# Side-chain substitutions in a nanobody against PRELID2

The starting design was a nanobody (VHH) modelled against human PRELI domain-containing protein 2 (PRELID2), with its three CDR loops lying across the target's strands and an adjoining loop.

Target: MGVSVDVHQVYKYPFEQVVASFLRKYPNPMDKNVISVKIMEEKRDESTGVIYRKRIAICQNVVPEILRKSLSTLVILCWKKVSILKVPNIQLEEESWLNPRERNMAIRSHCLTWTQYASMKEESVFRESMENPNWTEFIQRGRISITGVGFLNCVLETFASTFLRQGAQKGIRIMEMLLKEQCGAPLAE

Starting nanobody: EVQLVESGGGLVQPGGSLRLSCAASGFTFSSWHMYWVRQAPGKGLEWVSEIMFSGSSTKYPDSVKGRFTISRDNAKNTLYLQMNSLRPEDTAVYYCAREDPEYYFAMFQGKEPTWDQRGQGTLVTVSS

Predicted complex (target, then binder):
């Protein structure tokens, strides 16, 4: 079952600029939790022009800090029962398909850490706005399902949904900063 | 949670008309492209219409072009499908569906979309 968070954002910049900024998003001074990003695979389909990439990101595990600061006894008990939550770093796998001809890009990622207890997936799309070809639409769906801690699953999933929303807002803020830095003021109209 | 509730289906004679409605809740309706898809008995899901989030652009497959009209009212969070000149082969369960990133991954992988973000459907039967 789990929880999901939907995001829709319009960047008032052309598709190519938004994609370029997204691909440079890491490492970024505003997101110090990302330690490294490695390209594991890249392929170009000559017939369609589609570029596929697989990346592995290593991130600092902030879950222990967040749980430690919680006042909820139930959240603290979850922390004590699931030692795998204490790993120092987490790994995220990201796959992306960029179609420069159709001007869309699809990205999905999932957590490689904690797979016995949780499924954490994110699916995102950048597409040219049909309203204004100089704008880019971003849609994203994040999903978390926790199965390994019994009746605490719902408590942790609720806590995680807040986390997903905050992470999405931070990602948007980083993108807007990069776009302004690289491309100047947003395009009106 | 995304909720889509279709209505307006029924029995109609060939050449007749029917208007389907879909009430949407649990998400910001005006931010998402919307679709109608249908499933004829014993067949898979078939896309029959697409409308841009603003309502300014629509698309149809050749099988329904000129006969079906998709529209939306973003103030009422409602999607519509006007079906004219109905044929027996239009008999199907019609589903209202919201845009989902999964659709793009299916396209890149050469697969059919699952249309997981759809309602329960409304049955349209076209027969004498």
């Amino acid at each position: 079952m789990g929880v999901s968070v939907d995001v829709h954002q319009v960047y008032k910049y052309p598709f190519e600029q938004v994609v370029a900024s997204f691909l440079r998003k890491y490492p970024n001074p505003m997101d110090k939790n990302v330690i490294s990003v490695k390209i594991m695979e890249e392929k170009r389909d000559e017939s369609t022009g589609v570029i596929y990439r697989k990346r592995i990101a290593i991130c600092q595990n902030v879950v222990p800090e967040i749980l430690r600061k919680s006042l909820s006894t139930l959240v603290i008990l979850c922390w004590k029962k699931v030692s795998i939550l204490k790993v120092p770093n987490i790994q995220l796998e990201e796959e992306s398909w960029l179609n420069p001809r159709e001007r869309n890009m699809a990205i999905r990622s999932h957590c490689l850490t904690w797979t016995q207890y949780a499924s954490m997936k994110e699916e995102s799309v950048f597409r040219e706005s049909m309203e204004n070809p100089n704008w880019t639409e971003f849609i994203q769906r994040g999903r978390i399902s926790i199965t390994g801690v019994g009746f605490l699953n719902c408590v942790l999933e609720t806590f995680a949904s807040t986390f997903l929303r905050q992470g999405a807002q931070k990602g948007i803020r980083i993108m807007e900063m990069l776009l302004k830095e690289q491309c100047g003021a947003p395009l009106a109209e | 949670e995304v909720q889509l509730v279709e209505s307006g289906g029924g029995l109609v004679q060939p050449g007749g008309s029917l208007r389907l409605s879909c009430a949407a809740s649990g998400f910001t309706f005006s931010s998402w492209h919307m679709y109608w898809v249908r499933q004829a008995p014993g067949k898979g899901l078939e896309w029959v219409s697409e409308i841009m989030f603003s309502g300014s652009s629509t698309k149809y497959p050749d099988s329904v072009k000129g006969r079906f009209t998709i529209s939306r009212d973003n103030a009422k969070n409602t999607l519509y499908l006007q079906m004219n000149s109905l044929r027996p082969e239009d008999t199907a369960v019609y589903y209202c569906a919201r845009e989902d990133p999964e659709y793009y991954f299916a396209m890149f992988q050469g697969k059919e979309p699952t249309w997981d973000q759809r309602g329960q459907g409304t049955l349209v039967t076209v027969s004498s």

Structures and binding changes alike were predicted by computer, with nothing measured at the bench. Numbering runs sequentially along each chain and follows no antibody scheme.

In CDR1, Trp32 rested against target Asp6, Val7, His8 and Ile139, while CDR2 reached the target loop carrying Met130 and Glu131. In CDR3, Arg98, Glu99 and Asp100 formed salt bridges with target Asp6, Arg127 and Arg141, respectively, and Phe105 and Phe108 covered a patch around target Trp97. Each candidate was made from the incumbent, the best design so far, and compared with it.

## CDR1 at position 33

His33Asp was expected to give a weaker binder and was dropped. The histidine had lain against target Arg127 and Met130. With aspartate, the nanobody adopted a different pose, in which the new carboxylate formed salt bridges with target Lys121 and Arg143 but sat near the like charge of Glu123. The new ion pairs apparently did not make up for leaving the original arrangement.

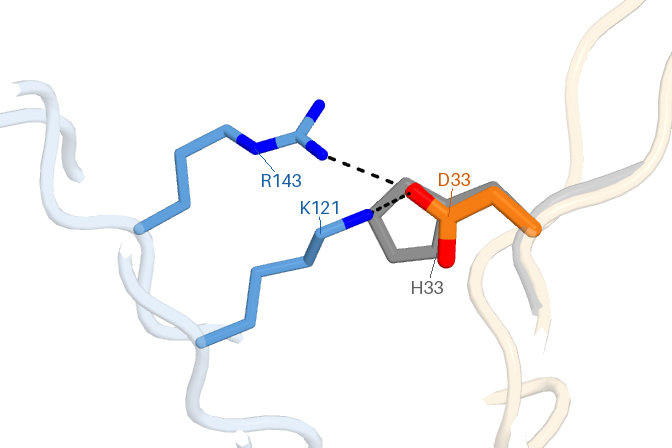
His33Asp with target Lys121 and Arg143 in blue, the old side chain in gray and the new in orange, and the old binder overlaid on the new pose. These views use one predicted model apiece and draw its polar contacts as dashes; the text follows the consensus of the predictions, so the two can differ.

His33Gln was predicted to bind about as well as the incumbent, so histidine stayed. Glutamine hydrogen-bonded to target Arg127 but no longer touched Met130. Small gains and losses elsewhere also suggested an even trade.

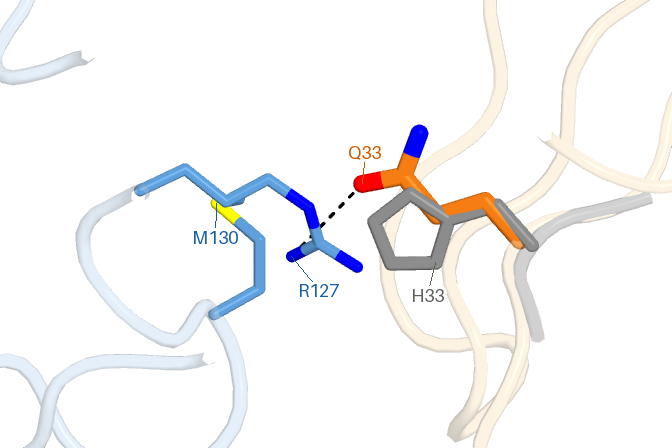
His33Gln beside target Arg127 and Met130.

The His33Asn candidate was expected to be a stronger binder and became the incumbent. Asparagine exchanged the histidine's contacts for a hydrogen bond to target Glu137. Binder Glu50 gained a salt bridge with target Arg127 and binder Lys59 reached target Met130, although binder Ser31 and Phe53 lost some packing. A short, neutral amide may suit this spot because it can donate a hydrogen bond to the acid while leaving room around the arginine.

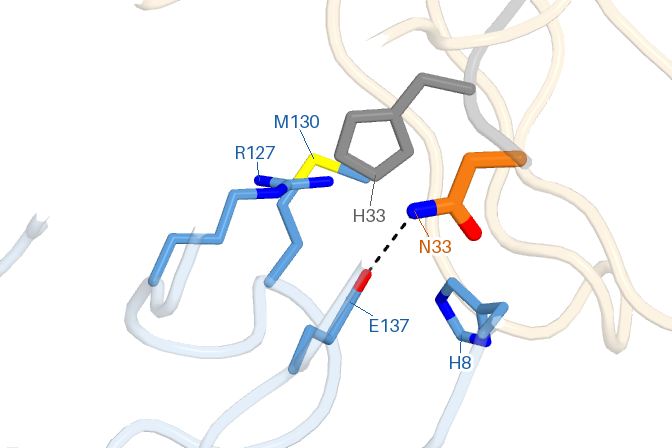
His33Asn with target His8, Arg127, Met130 and Glu137.

## CDR3 and CDR1 across the strands

Phe105Tyr/Gln109Tyr was expected to make a much weaker binder. Phe105 had contacted target Trp97, Ala106, Ile107, Arg108 and Glu123, while Gln109 only grazed Trp97 and Arg108. The candidate could not be placed reliably on the target. The added hydroxyl or the extra bulk may have fitted poorly, but neither substitution could be blamed alone.

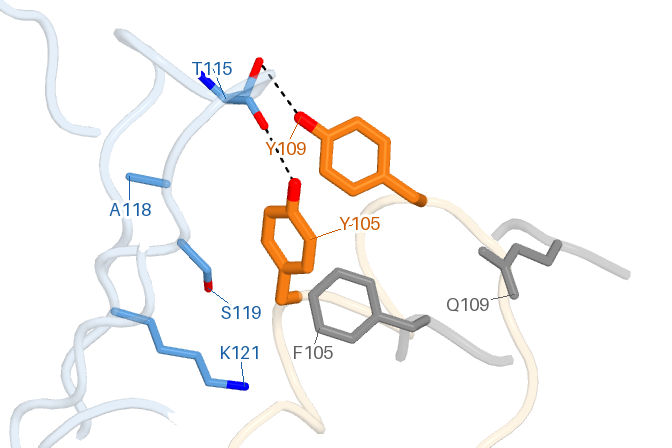
Phe105Tyr/Gln109Tyr with target Thr115, Ala118, Ser119 and Lys121, the old binder overlaid on the new pose.

With Asn33Ser, the prediction was a far weaker binder. Asparagine had hydrogen-bonded to target Glu137, and serine may be too short to do the same. No dependable binding geometry emerged, however, so contacts could not explain the size of the drop.

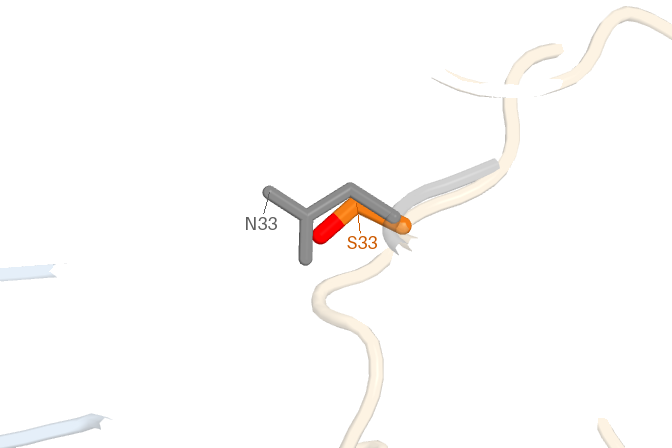
Asn33Ser, with the old binder overlaid on the new pose.

Tyr104Phe was also expected to be a much weaker binder. The tyrosine had lain over target Val125 and Arg127 and hydrogen-bonded to the arginine, whereas the phenylalanine candidate's placement was uncertain. Since only the hydroxyl was removed, that hydrogen bond probably helped to position CDR3.

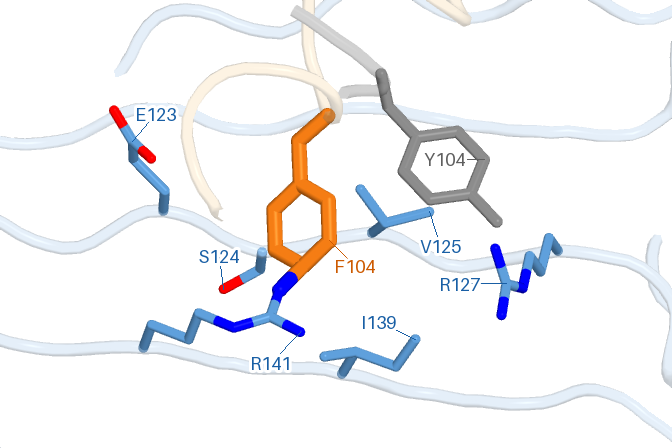
Tyr104Phe among target Glu123, Val125, Arg127 and Ile139.

Phe105Leu/Gln109Glu yielded what was expected to be a stronger binder, and both substitutions were carried forward. Leucine kept the phenylalanine's contacts except that with target Ile107, so an aromatic ring seemed unnecessary here. Glutamate settled against target Trp97 and formed a salt bridge with Arg108, which glutamine had only brushed. Binder Pro101 also gained contact with target Ser124 and Arg141, while binder Lys59 left target Met130. The new charge pair is a plausible cause of the gain, but neither substitution was tried separately.

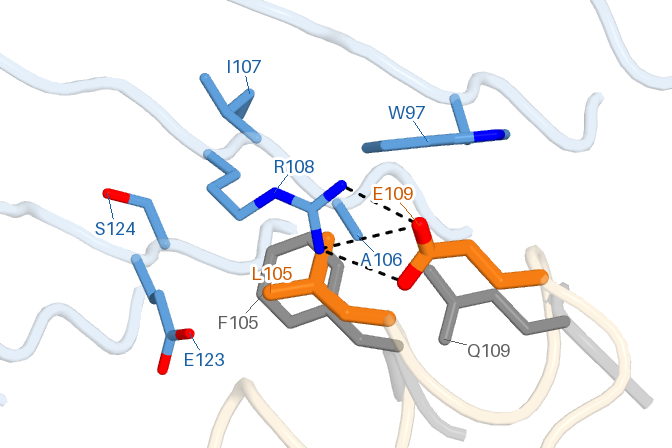
Phe105Leu/Gln109Glu with target Trp97, Ala106, Arg108 and Glu123.

For Pro101Val, a weaker binder was predicted. Proline had sat against target Glu123, Ser124, Ile139 and Arg141, and valine exchanged the Arg141 contact for Val125. Farther away, binder Asn33 lost its hydrogen bond and binder Glu50 its salt bridge. Proline's ring restricts the backbone, so its value may lie in shaping the loop as much as in filling space.

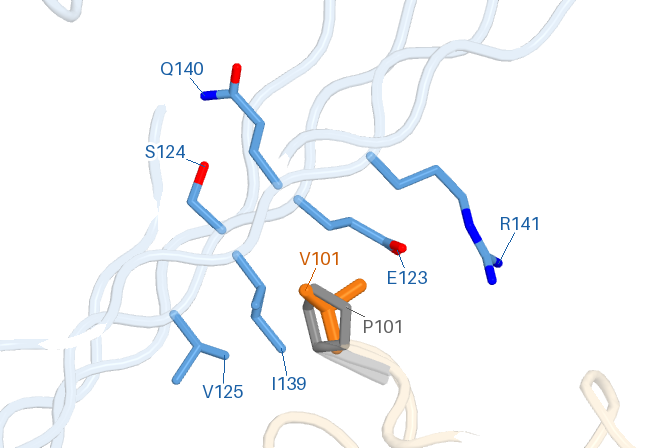
Pro101Val among target Glu123, Ser124, Val125, Ile139 and Arg141.

The Gln117Met candidate was expected to be a far weaker binder. Glutamine, at the end of CDR3, had leaned on target Arg141, and with methionine there was no trustworthy pose. A polar amide may be a better neighbour for that charged group than a thioether, though this contact hardly explains so large an effect.

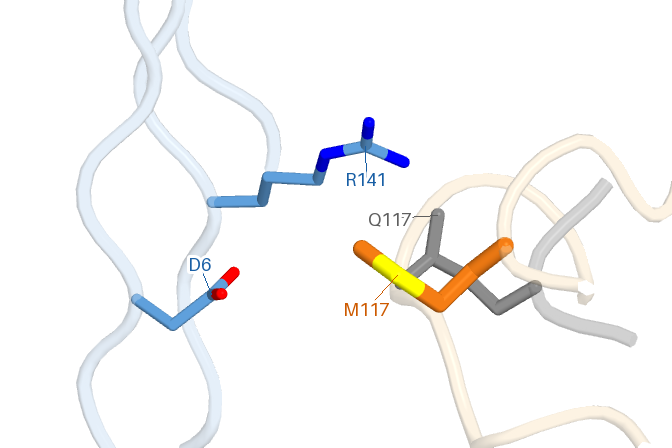
Gln117Met with target Asp6 and Arg141.

## Around target Glu131 and Trp97

Phe53Gly left predicted binding about the same and was not kept. In the incumbent, this CDR2 phenylalanine touched target His8, Glu131 and Glu137, whereas glycine made no consistent contact. The binder's Asn33 hydrogen bond and Glu50 salt bridge disappeared too, so neither seemed indispensable. In possible compensation, binder Lys59 regained target Met130, and binder Glu99 no longer sat near the like charge of target Glu137.

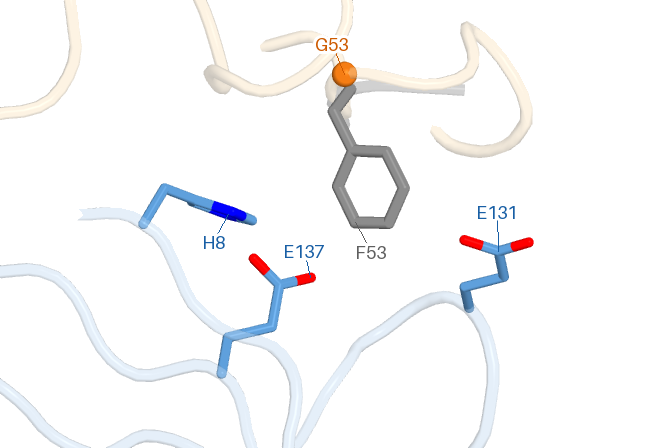
Phe53Gly with target His8, Glu131 and Glu137.

Phe53Tyr was expected to produce a stronger binder and became the new incumbent. Tyrosine preserved the ring's contacts with target His8, Glu131 and Glu137 and extended to Val10. Its longer reach and polar tip probably suited this partly charged surface, although it showed no new hydrogen bond.

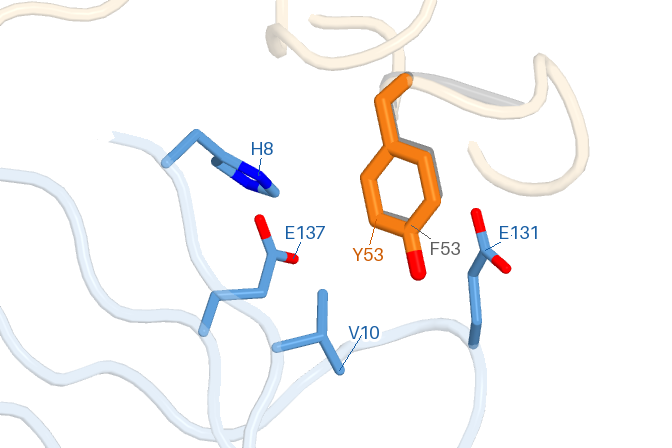
Phe53Tyr with target His8, Val10, Glu131 and Glu137.

Back in CDR3, Leu105Gln was predicted to be a much weaker binder. Leucine had nestled against target Trp97, Ala106, Arg108 and Glu123, and the glutamine candidate found no reliable placement. The two side chains are similar in size, which points to the cost of burying a polar group. That reading also fits the earlier tyrosine candidate, with the caveat that it carried a second substitution.

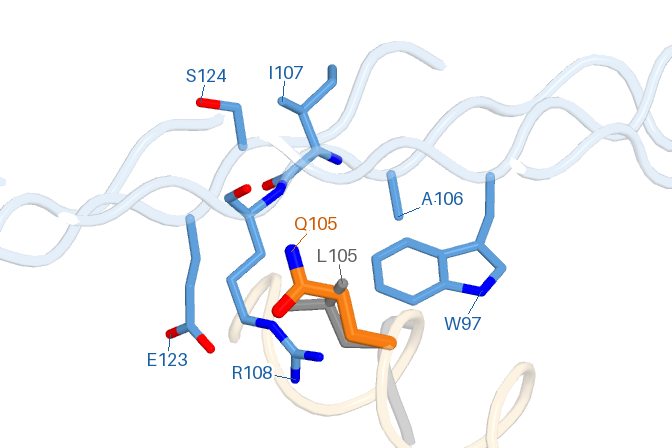
Leu105Gln with target Trp97, Ala106, Arg108 and Glu123.

Ser54Arg, in CDR2, was expected to be a comparable binder, and serine stayed. Its hydrogen bond to target Glu131 became a salt bridge, while binder Tyr53 lost contact with target Glu137. Ordering and partly desolvating a long, charged side chain may have cost as much as the ion pair returned.

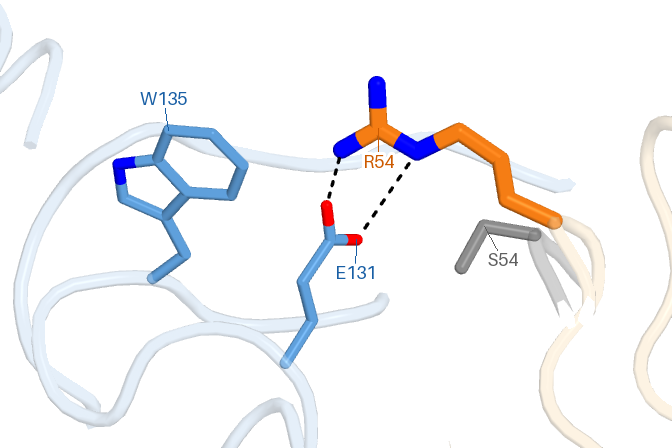
Ser54Arg with target Glu131 and Trp135.

Met52Gln made no clear difference to predicted binding, so the incumbent stood. Glutamine kept methionine's contact with target Met130 and added a hydrogen bond to Glu131, but binder Ser54 lost its own bond to that glutamate. One donor appeared simply to replace another.

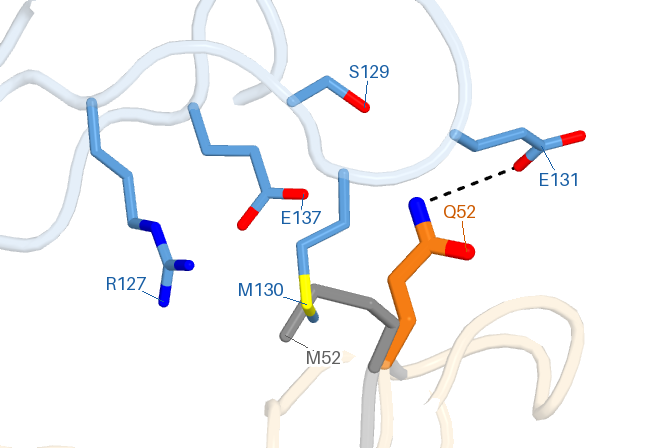
Met52Gln with target Arg127, Met130, Glu131 and Glu137.

## The interface as a whole

The best design carried His33Asn/Phe53Tyr/Phe105Leu/Gln109Glu. Its interface was predicted with confidence, and it was expected to be a far stronger binder than the start.

Final nanobody: EVQLVESGGGLVQPGGSLRLSCAASGFTFSSWNMYWVRQAPGKGLEWVSEIMYSGSSTKYPDSVKGRFTISRDNAKNTLYLQMNSLRPEDTAVYYCAREDPEYYLAMFEGKEPTWDQRGQGTLVTVSS

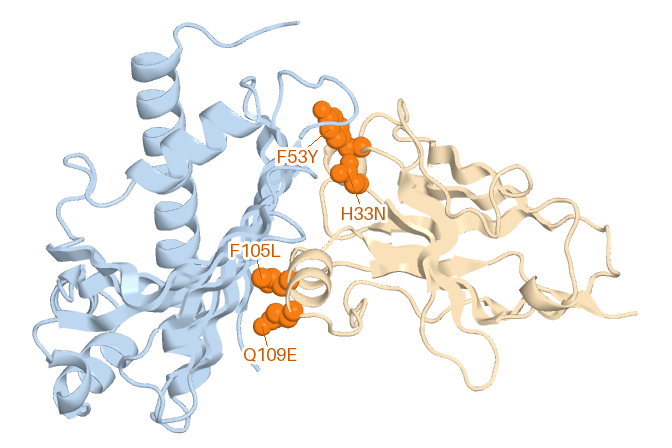
The final complex, with the target in pale blue, the binder in pale orange and the side chains that differ from the start as orange spheres.

The predictions favored a binder that covered the target's Trp97 patch with nonpolar side chains and met the surrounding charges with polar partners. In CDR3, that meant leucine at 105 together with glutamate at 109, facing target Arg108, as well as proline at 101, tyrosine with its hydroxyl at 104 and glutamine at 117. In the other loops, asparagine was preferred at 33, near target Glu137, and tyrosine at 53, reaching target Val10. Binder Trp32, Phe108 and the charged run from Arg98 to Asp100 sat in both the starting and final interfaces, but were never varied.

The changes to avoid, by these predictions, were aspartate or serine at binder position 33, valine at 101, phenylalanine at 104, glutamine at 105, paired tyrosines at 105 and 109, and methionine at 117. Positions 52 and 54 tolerated new polar partners for target Glu131 without a predicted gain, probably because each new interaction displaced an existing one.